# Side-chain choices for a minibinder against YjcQ

Target, the YjcQ protein from Bacilli: MDKKKLRYAILKEVDKGNLLLDEKDFEVDQKNFDAQVKFLVEEGYLKGLFKGDGRLWFNEHTVRLTEAGEDYLSENSTFNKTYTGLKEIRDWLKL

Starting design, an 85-residue minibinder: MSAEEELEKELKENLKEVIDELNADKKKKYSVEELFTIVYEKKEKEIKAAFAEAAEKGLSSKQVRQIYFKVQGDLIDEYFKKKNQ

Structure prediction before any mutation:
Amino acid sequence: MDKKKLRYAILKEVDKGNLLLDEKDFEVDQKNFDAQVKFLVEEGYLKGLFKGDGRLWFNEHTVRLTEAGEDYLSENSTFNKTYTGLKEIRDWLKL
Amino acid sequence: MSAEEELEKELKENLKEVIDELNADKKKKYSVEELFTIVYEKKEKEIKAAFAEAAEKGLSSKQVRQIYFKVQGDLIDEYFKKKNQ
């Protein structure tokens, strides 16, 4: 599983307004999803997640993409050319 | 009552109890982030039991979280409205 692609996909979905996300939306296991979400929060790309049960959860009322997160998306625009959203996410992550 | 309405009602009862307690203390004021933490921590057992019951009735994890965050947000908004009176 390509970590950089998963990070991009998560940020891109938040940027599009898809704010209630979990590992099932991306068809990845919970461990890998949680690791990337933790990375995105720790690096300051995402804010407003709720901490509970040892996980970070997407609260659709508070989660937001930061300016650093927007910059990350702009700096990784190569993924934008091939990313088509969640409907083909499994195949895209394998590329 | 639907499983969704039952969950919402139970969460409202439990979280409102905490919010009312915090409102009764006129000397202490809380941020939004503090309220998110306090209401979950004070009622963690009750919340988890309500989630488990809802799951047995067929609600998905997303549905349960969506209802929780809506109820929590509504009650926190009410907290700030009362503090502005």

The site on YjcQ consists mainly of strands and loops. The strands present the aromatic rings of Phe50 and Trp57, while the loops supply Leu20 and polar residues such as Asp22, Asp53, Asn59, Glu60 and Thr62. The binder faces this surface with helices 2 and 3.

All structures and changes in binding described here are computed predictions, and none has been checked by experiment. Each step mutates the baseline, meaning the best design so far.

## 1. E44F and Q66L

What happens when the binder gains hydrophobic side chains through E44F and Q66L?

Predicted affinity decreases, so the starting design remains the baseline. Binder Glu44, on helix 2, lies near the like-charged target Asp53, while Gln66, on helix 3, rests against target Leu20 and hydrogen-bonds to Glu60. Leucine cannot make that bond, which may contribute, but the variant has no reliable modelled position and neither mutation is tested alone.

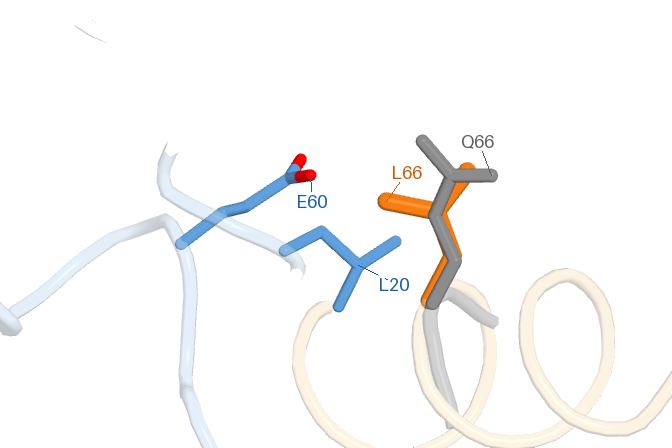
Q66L beside target Leu20 and Glu60, with the old side chain in gray, the new one in orange and target residues in blue. These views use one predicted model apiece and draw its polar contacts as dashes; the text counts only contacts that most of the models share.

## 2. K9E and V32K

How does the design respond to K9E on helix 1 and V32K on helix 2?

The pair is predicted to improve binding, and both mutations join the baseline. Binder Val32 has no lasting contact, whereas the longer Lys32 reaches target Thr62. Binder Phe36 also gains packing against target Asn59. Position 9 stays out of contact, making V32K the likelier contributor, though the effects are not separated.

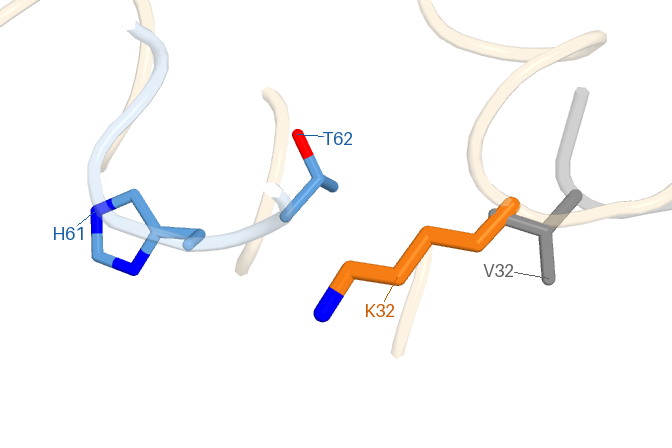
V32K with target His61 and Thr62.

## 3. K62W and Q66V

What do K62W and Q66V, both on helix 3, do together?

They are expected to hurt badly and are dropped. Binder Lys62 lies against target Leu20, hydrogen-bonds to its backbone and forms a salt bridge with Asp25. Tryptophan lacks the charge for that bridge, and valine cannot reproduce the hydrogen bond from binder Gln66 to target Glu60. These losses are plausible causes, although the new complex is too uncertain to inspect.

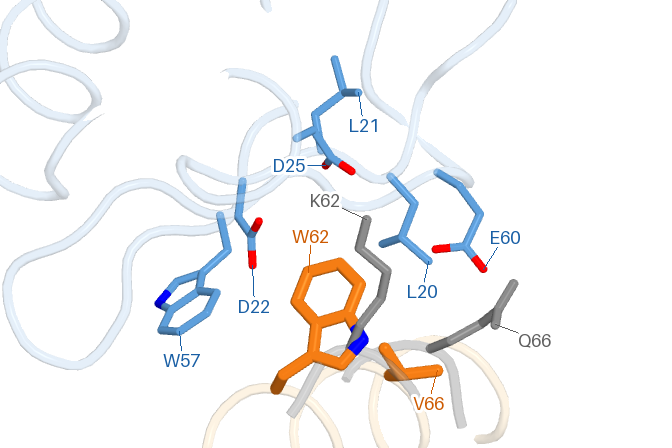
K62W and Q66V among target Leu20, Asp22, Asp25, Trp57 and Glu60.

## 4. R65F

What follows when R65F trades a positive charge for an aromatic ring on helix 3?

Predicted affinity increases greatly, and Phe65 is carried forward. Binder Arg65 forms a salt bridge with target Asp22 and touches Trp57. Phenylalanine keeps the Trp57 contact and extends across target Phe50, Gly52 and Asp53. Glycine has no side chain, which probably leaves room for a flat ring beside the target's aromatics.

Elsewhere, binder Phe36, Ser61 and Lys62 gain packing with target His61, Trp57 and Asp22, respectively. Target Asp53 loses its hydrogen bond with binder Tyr40 and its salt bridge with binder Lys48, but is no longer close to binder Glu44. The new packing seems to outweigh the lost polar bonds.

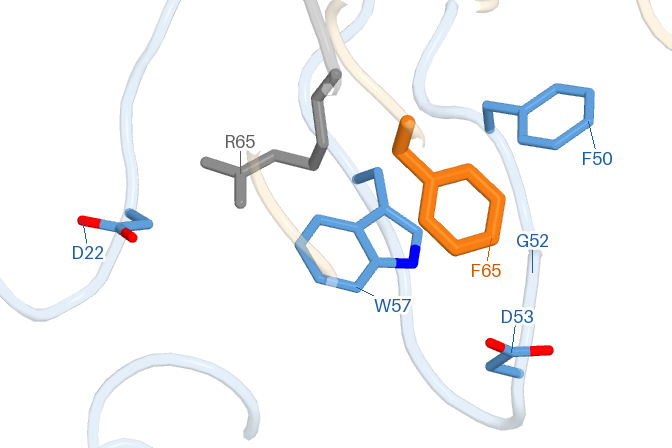
R65F with target Asp22, Phe50, Gly52, Asp53 and Trp57.

## 5. F36Q

How does F36Q, a polar substitution on helix 2, fare?

It is predicted to impair binding severely, so Phe36 stays. The ring spans target Phe50, Asn59, His61 and Thr62, whereas glutamine only grazes that patch. Binder Lys32 also loses its hold on target His61 and Thr62. A restored salt bridge from binder Lys48 to target Asp53 does not compensate, suggesting that the ring's broad packing supports this part of the helix.

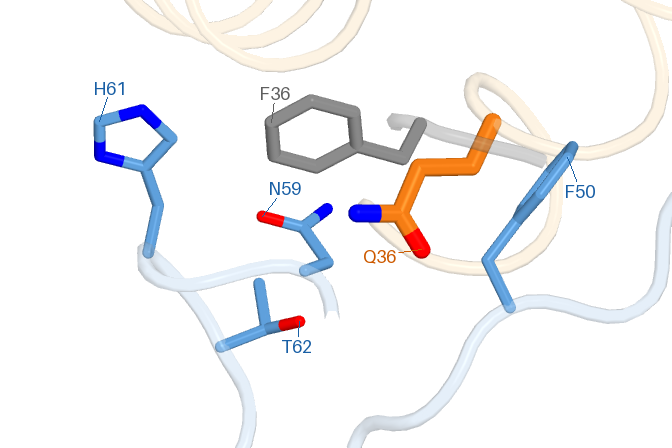
F36Q against target Phe50, Asn59, His61 and Thr62.

## 6. F65N and Q72A

What is the effect of combining F65N with Q72A on helix 3?

Predicted affinity decreases sharply, and the baseline stands. Binder Asn65 still meets target Trp57 but gives up Phe50, Gly52 and Asp53. Binder Tyr68 and Phe69 lose packing with target Phe50 and Phe58, respectively, and the bridge from binder Lys62 to target Asp22 breaks. Position 72 has no persistent contact in either form, so the missing ring is the more probable cause.

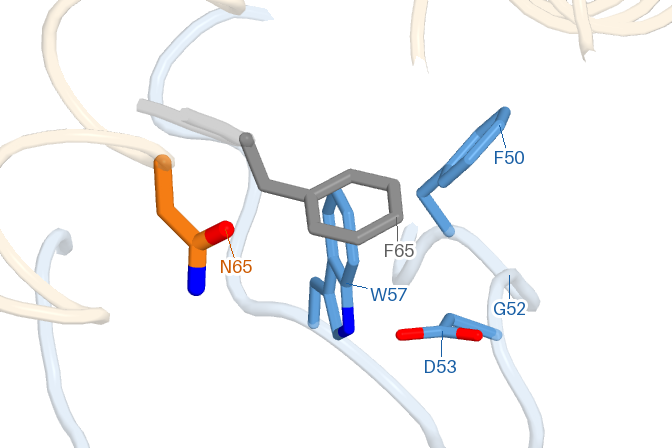
F65N beside target Phe50, Gly52, Asp53 and Trp57.

## 7. Y40F and F65A

What if Y40F removes a hydroxyl from helix 2 while F65A shortens a side chain on helix 3?

This combination is expected to hurt greatly and is not kept. In the baseline, binder Tyr40 and Phe65 both lean on target Phe50. The variant cannot be placed with confidence, but Y40F preserves a ring, while alanine leaves only a methyl group. That points to position 65, without clearing Y40F.

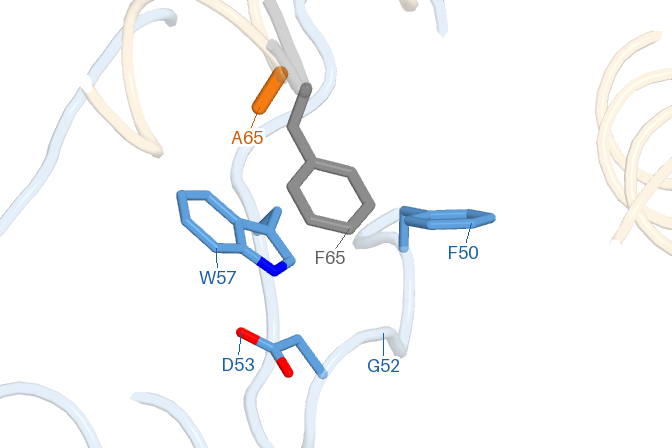
F65A with target Phe50, Gly52, Asp53 and Trp57.

## 8. Q72A and D77E

How do Q72A and D77E, farther along helix 3, affect the design?

Predicted affinity increases, and both enter the baseline. Neither position touches the target consistently, before or after, so the contacts do not explain the gain. The presence of Ala72 in an improved design does strengthen the case against F65N in step 6.

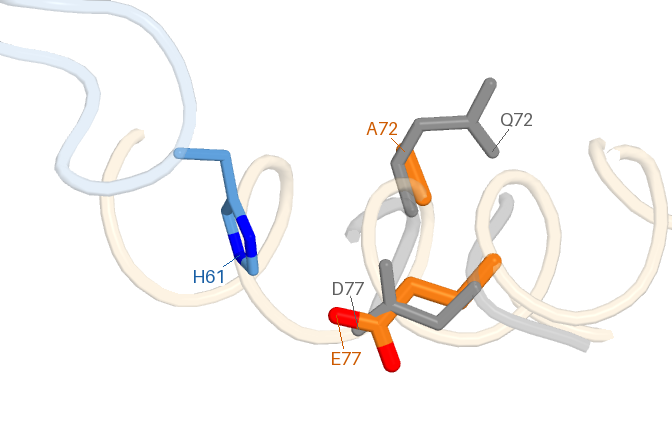
D77E and Q72A, shown with target His61.

## 9. F69Y

What does adding a hydroxyl through F69Y do?

A large decrease in affinity is predicted, and Phe69 is retained. This helix 3 residue nestles among target Phe50, Trp57, Phe58 and Asn59, and makes a backbone hydrogen bond to target His61. Tyrosine keeps the ring, so the space may be too tight for a hydroxyl or offer it no partner. No trustworthy model of the variant complex settles this.

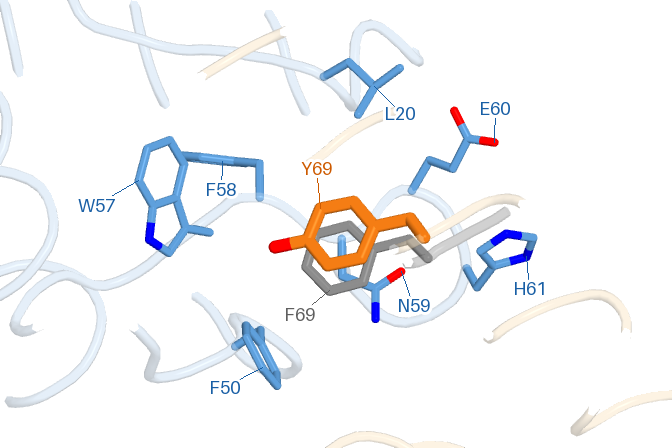
F69Y among target Phe50, Trp57, Phe58, Asn59 and His61.

## 10. K32I and E33Q

What comes of neutralizing neighbouring charges on helix 2 with K32I and E33Q?

The pair is predicted to impair binding, leaving the baseline unchanged. Binder Lys32 contacts target His61 and Thr62, but isoleucine keeps only Thr62. Binder Glu33 forms a salt bridge with target Arg64, whereas uncharged glutamine settles against Thr62. Either loss could account for the decline.

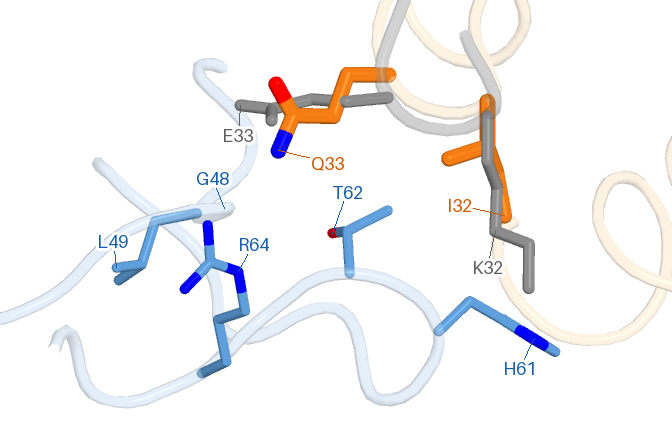
K32I and E33Q near target His61, Thr62 and Arg64.

## 11. K48Q and D74S

Where do K48Q on helix 2 and D74S on helix 3 leave the design?

Predicted affinity is essentially unchanged, and neither mutation is adopted. Binder Lys48 only brushes target Asp53, while glutamine hydrogen-bonds to it. Position 74 makes no regular contact either way. A new hydrogen bond need not bring a net gain, perhaps because it replaces bonds to water.

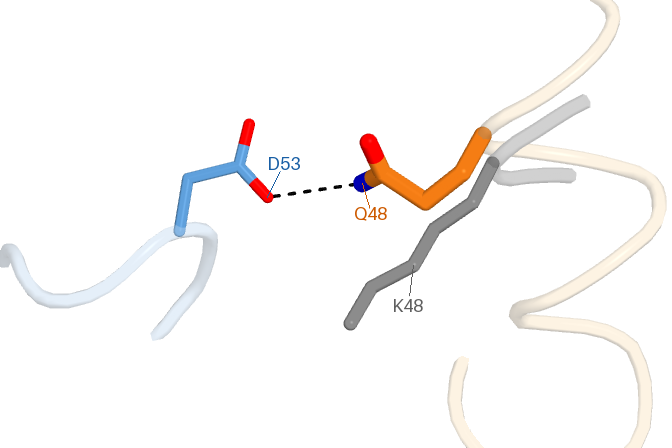
K48Q beside target Asp53.

## 12. F69I and E77L

How does helix 3 fare with F69I and E77L?

These mutations are expected to hurt substantially and are discarded. Of the target residues around binder Phe69, the shorter, branched isoleucine reaches only Asn59. Binder Lys62 also loses its salt bridge with target Asp25. Position 77 remains out of contact, so lost aromatic packing is the likelier explanation.

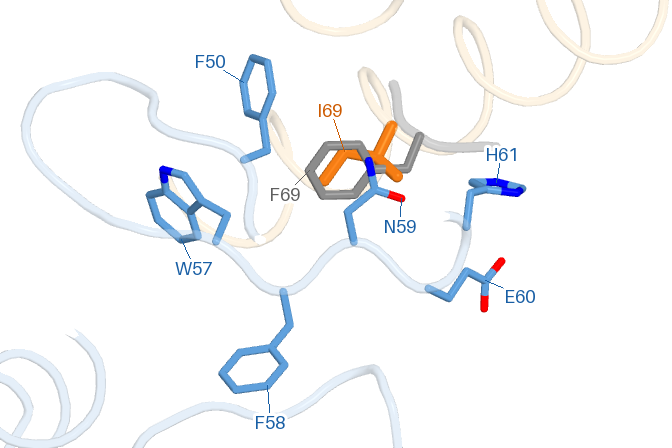
F69I with target Phe50, Trp57, Phe58 and Asn59.

## 13. F69M and K70L

What results from the adjacent mutations F69M and K70L?

Predicted affinity decreases steeply, so the baseline holds. Binder Lys70 makes only glancing contact with target His61, leaving more at stake at Phe69. Methionine is hydrophobic but flexible, and may fit the target's aromatic patch less well than a flat ring. This is an inference, since no dependable bound arrangement emerges and K70L could contribute.

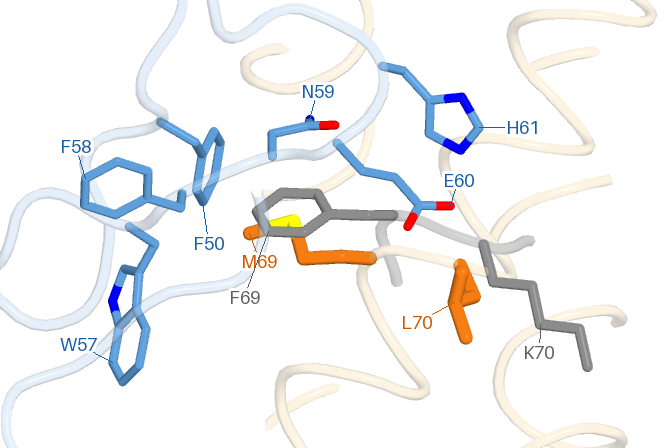
F69M and K70L near target Phe50, Trp57, Phe58 and His61.

## 14. E33Q and F69R

What happens when E33Q is paired with F69R?

Together they are predicted to impair binding severely, and neither is kept. Glutamine removes the binder charge that pairs with target Arg64, while arginine puts a charge where binder Phe69 meets the target's rings. The variant's placement is uncertain, but the milder decline with E33Q in step 10 suggests that F69R does much of the damage.

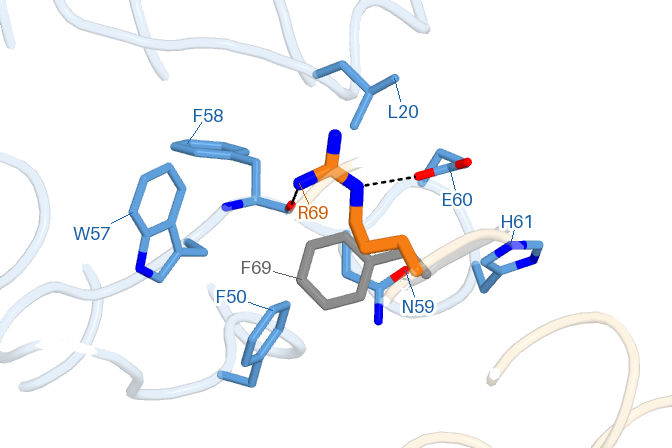
F69R among target Phe50, Trp57, Phe58, Asn59 and Glu60.

## 15. E33K and F69K

How does the binder respond to lysines introduced by E33K and F69K?

Predicted affinity decreases greatly, and the baseline is retained. Binder Lys33 could repel target Arg64, which glutamate attracts. Lys69 replaces the ring with a flexible chain whose charge is costly to bury. Both explanations are tentative, as the modelling finds no convincing position for this variant.

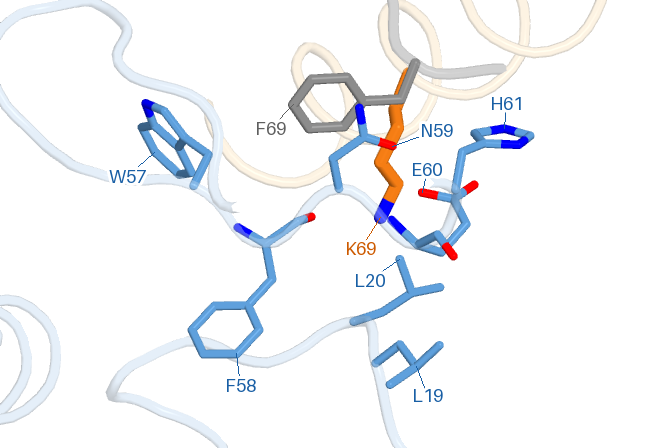
F69K, overlaid on the earlier design's pose, with target Leu20, Trp57, Phe58, Asn59 and Glu60.

## 16. F36L and K70M

What do F36L on helix 2 and K70M on helix 3 bring?

They are expected to hurt markedly and are set aside. Leucine is hydrophobic but probably too small to cover target Phe50, Asn59, His61 and Thr62 as binder Phe36 does. That would agree with step 5, although the new contacts cannot be read reliably and a role for K70M is not excluded.

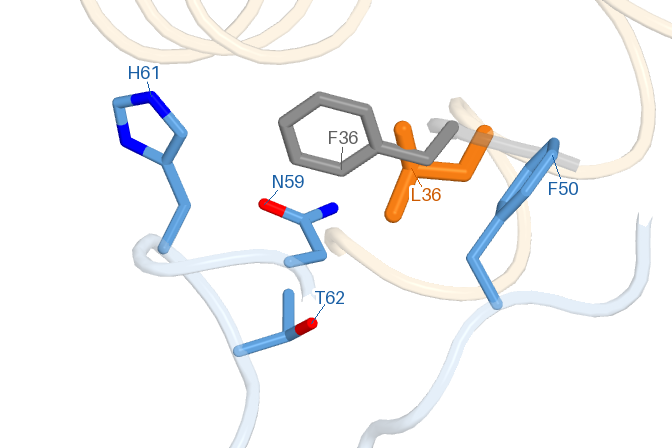
F36L, overlaid on the earlier design's pose, with target Phe50, Asn59, His61 and Thr62.

## The resulting design

The best design is the baseline from step 8, carrying K9E, V32K, R65F, Q72A and D77E. Its predicted affinity is far above that of the starting design, and its interface is modelled with confidence.

Final sequence: MSAEEELEEELKENLKEVIDELNADKKKKYSKEELFTIVYEKKEKEIKAAFAEAAEKGLSSKQVFQIYFKVAGDLIEEYFKKKNQ

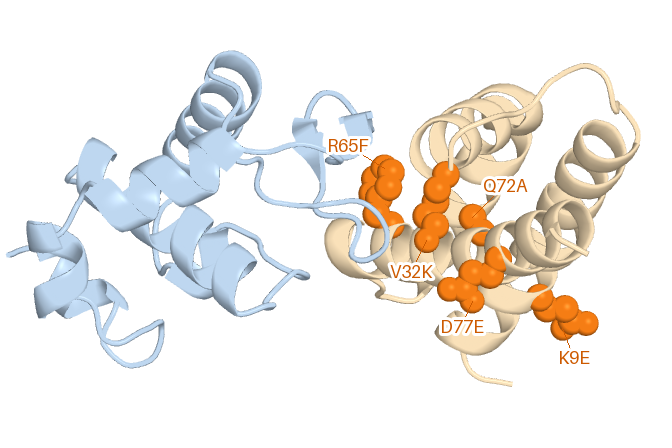
The whole final complex, with the target in pale blue, the binder in pale orange and side chains that differ from the start as orange spheres.

## What YjcQ wants from a binder

The predictions favor phenylalanine at binder positions 36, 65 and 69, gathered around target Phe50. Phe36 extends toward target His61 and Thr62, Phe65 covers target Gly52 and Trp57, and Phe69 meets target Trp57, Phe58 and Asn59. Binder Tyr40 and Tyr68 add further packing.

Around this core, the favored design keeps charged side chains: binder Lys32 against target His61 and Thr62, Glu33 paired with target Arg64, and Lys62 paired with target Asp22 and Asp25. Evidence for these, and for keeping binder Gln66, is less direct because it comes from paired mutations.

The predictions argue against making those polar positions hydrophobic or removing their charges. Above all, they disfavor replacing the core rings with smaller, aliphatic or charged side chains, and at binder position 69 even tyrosine is expected to hurt.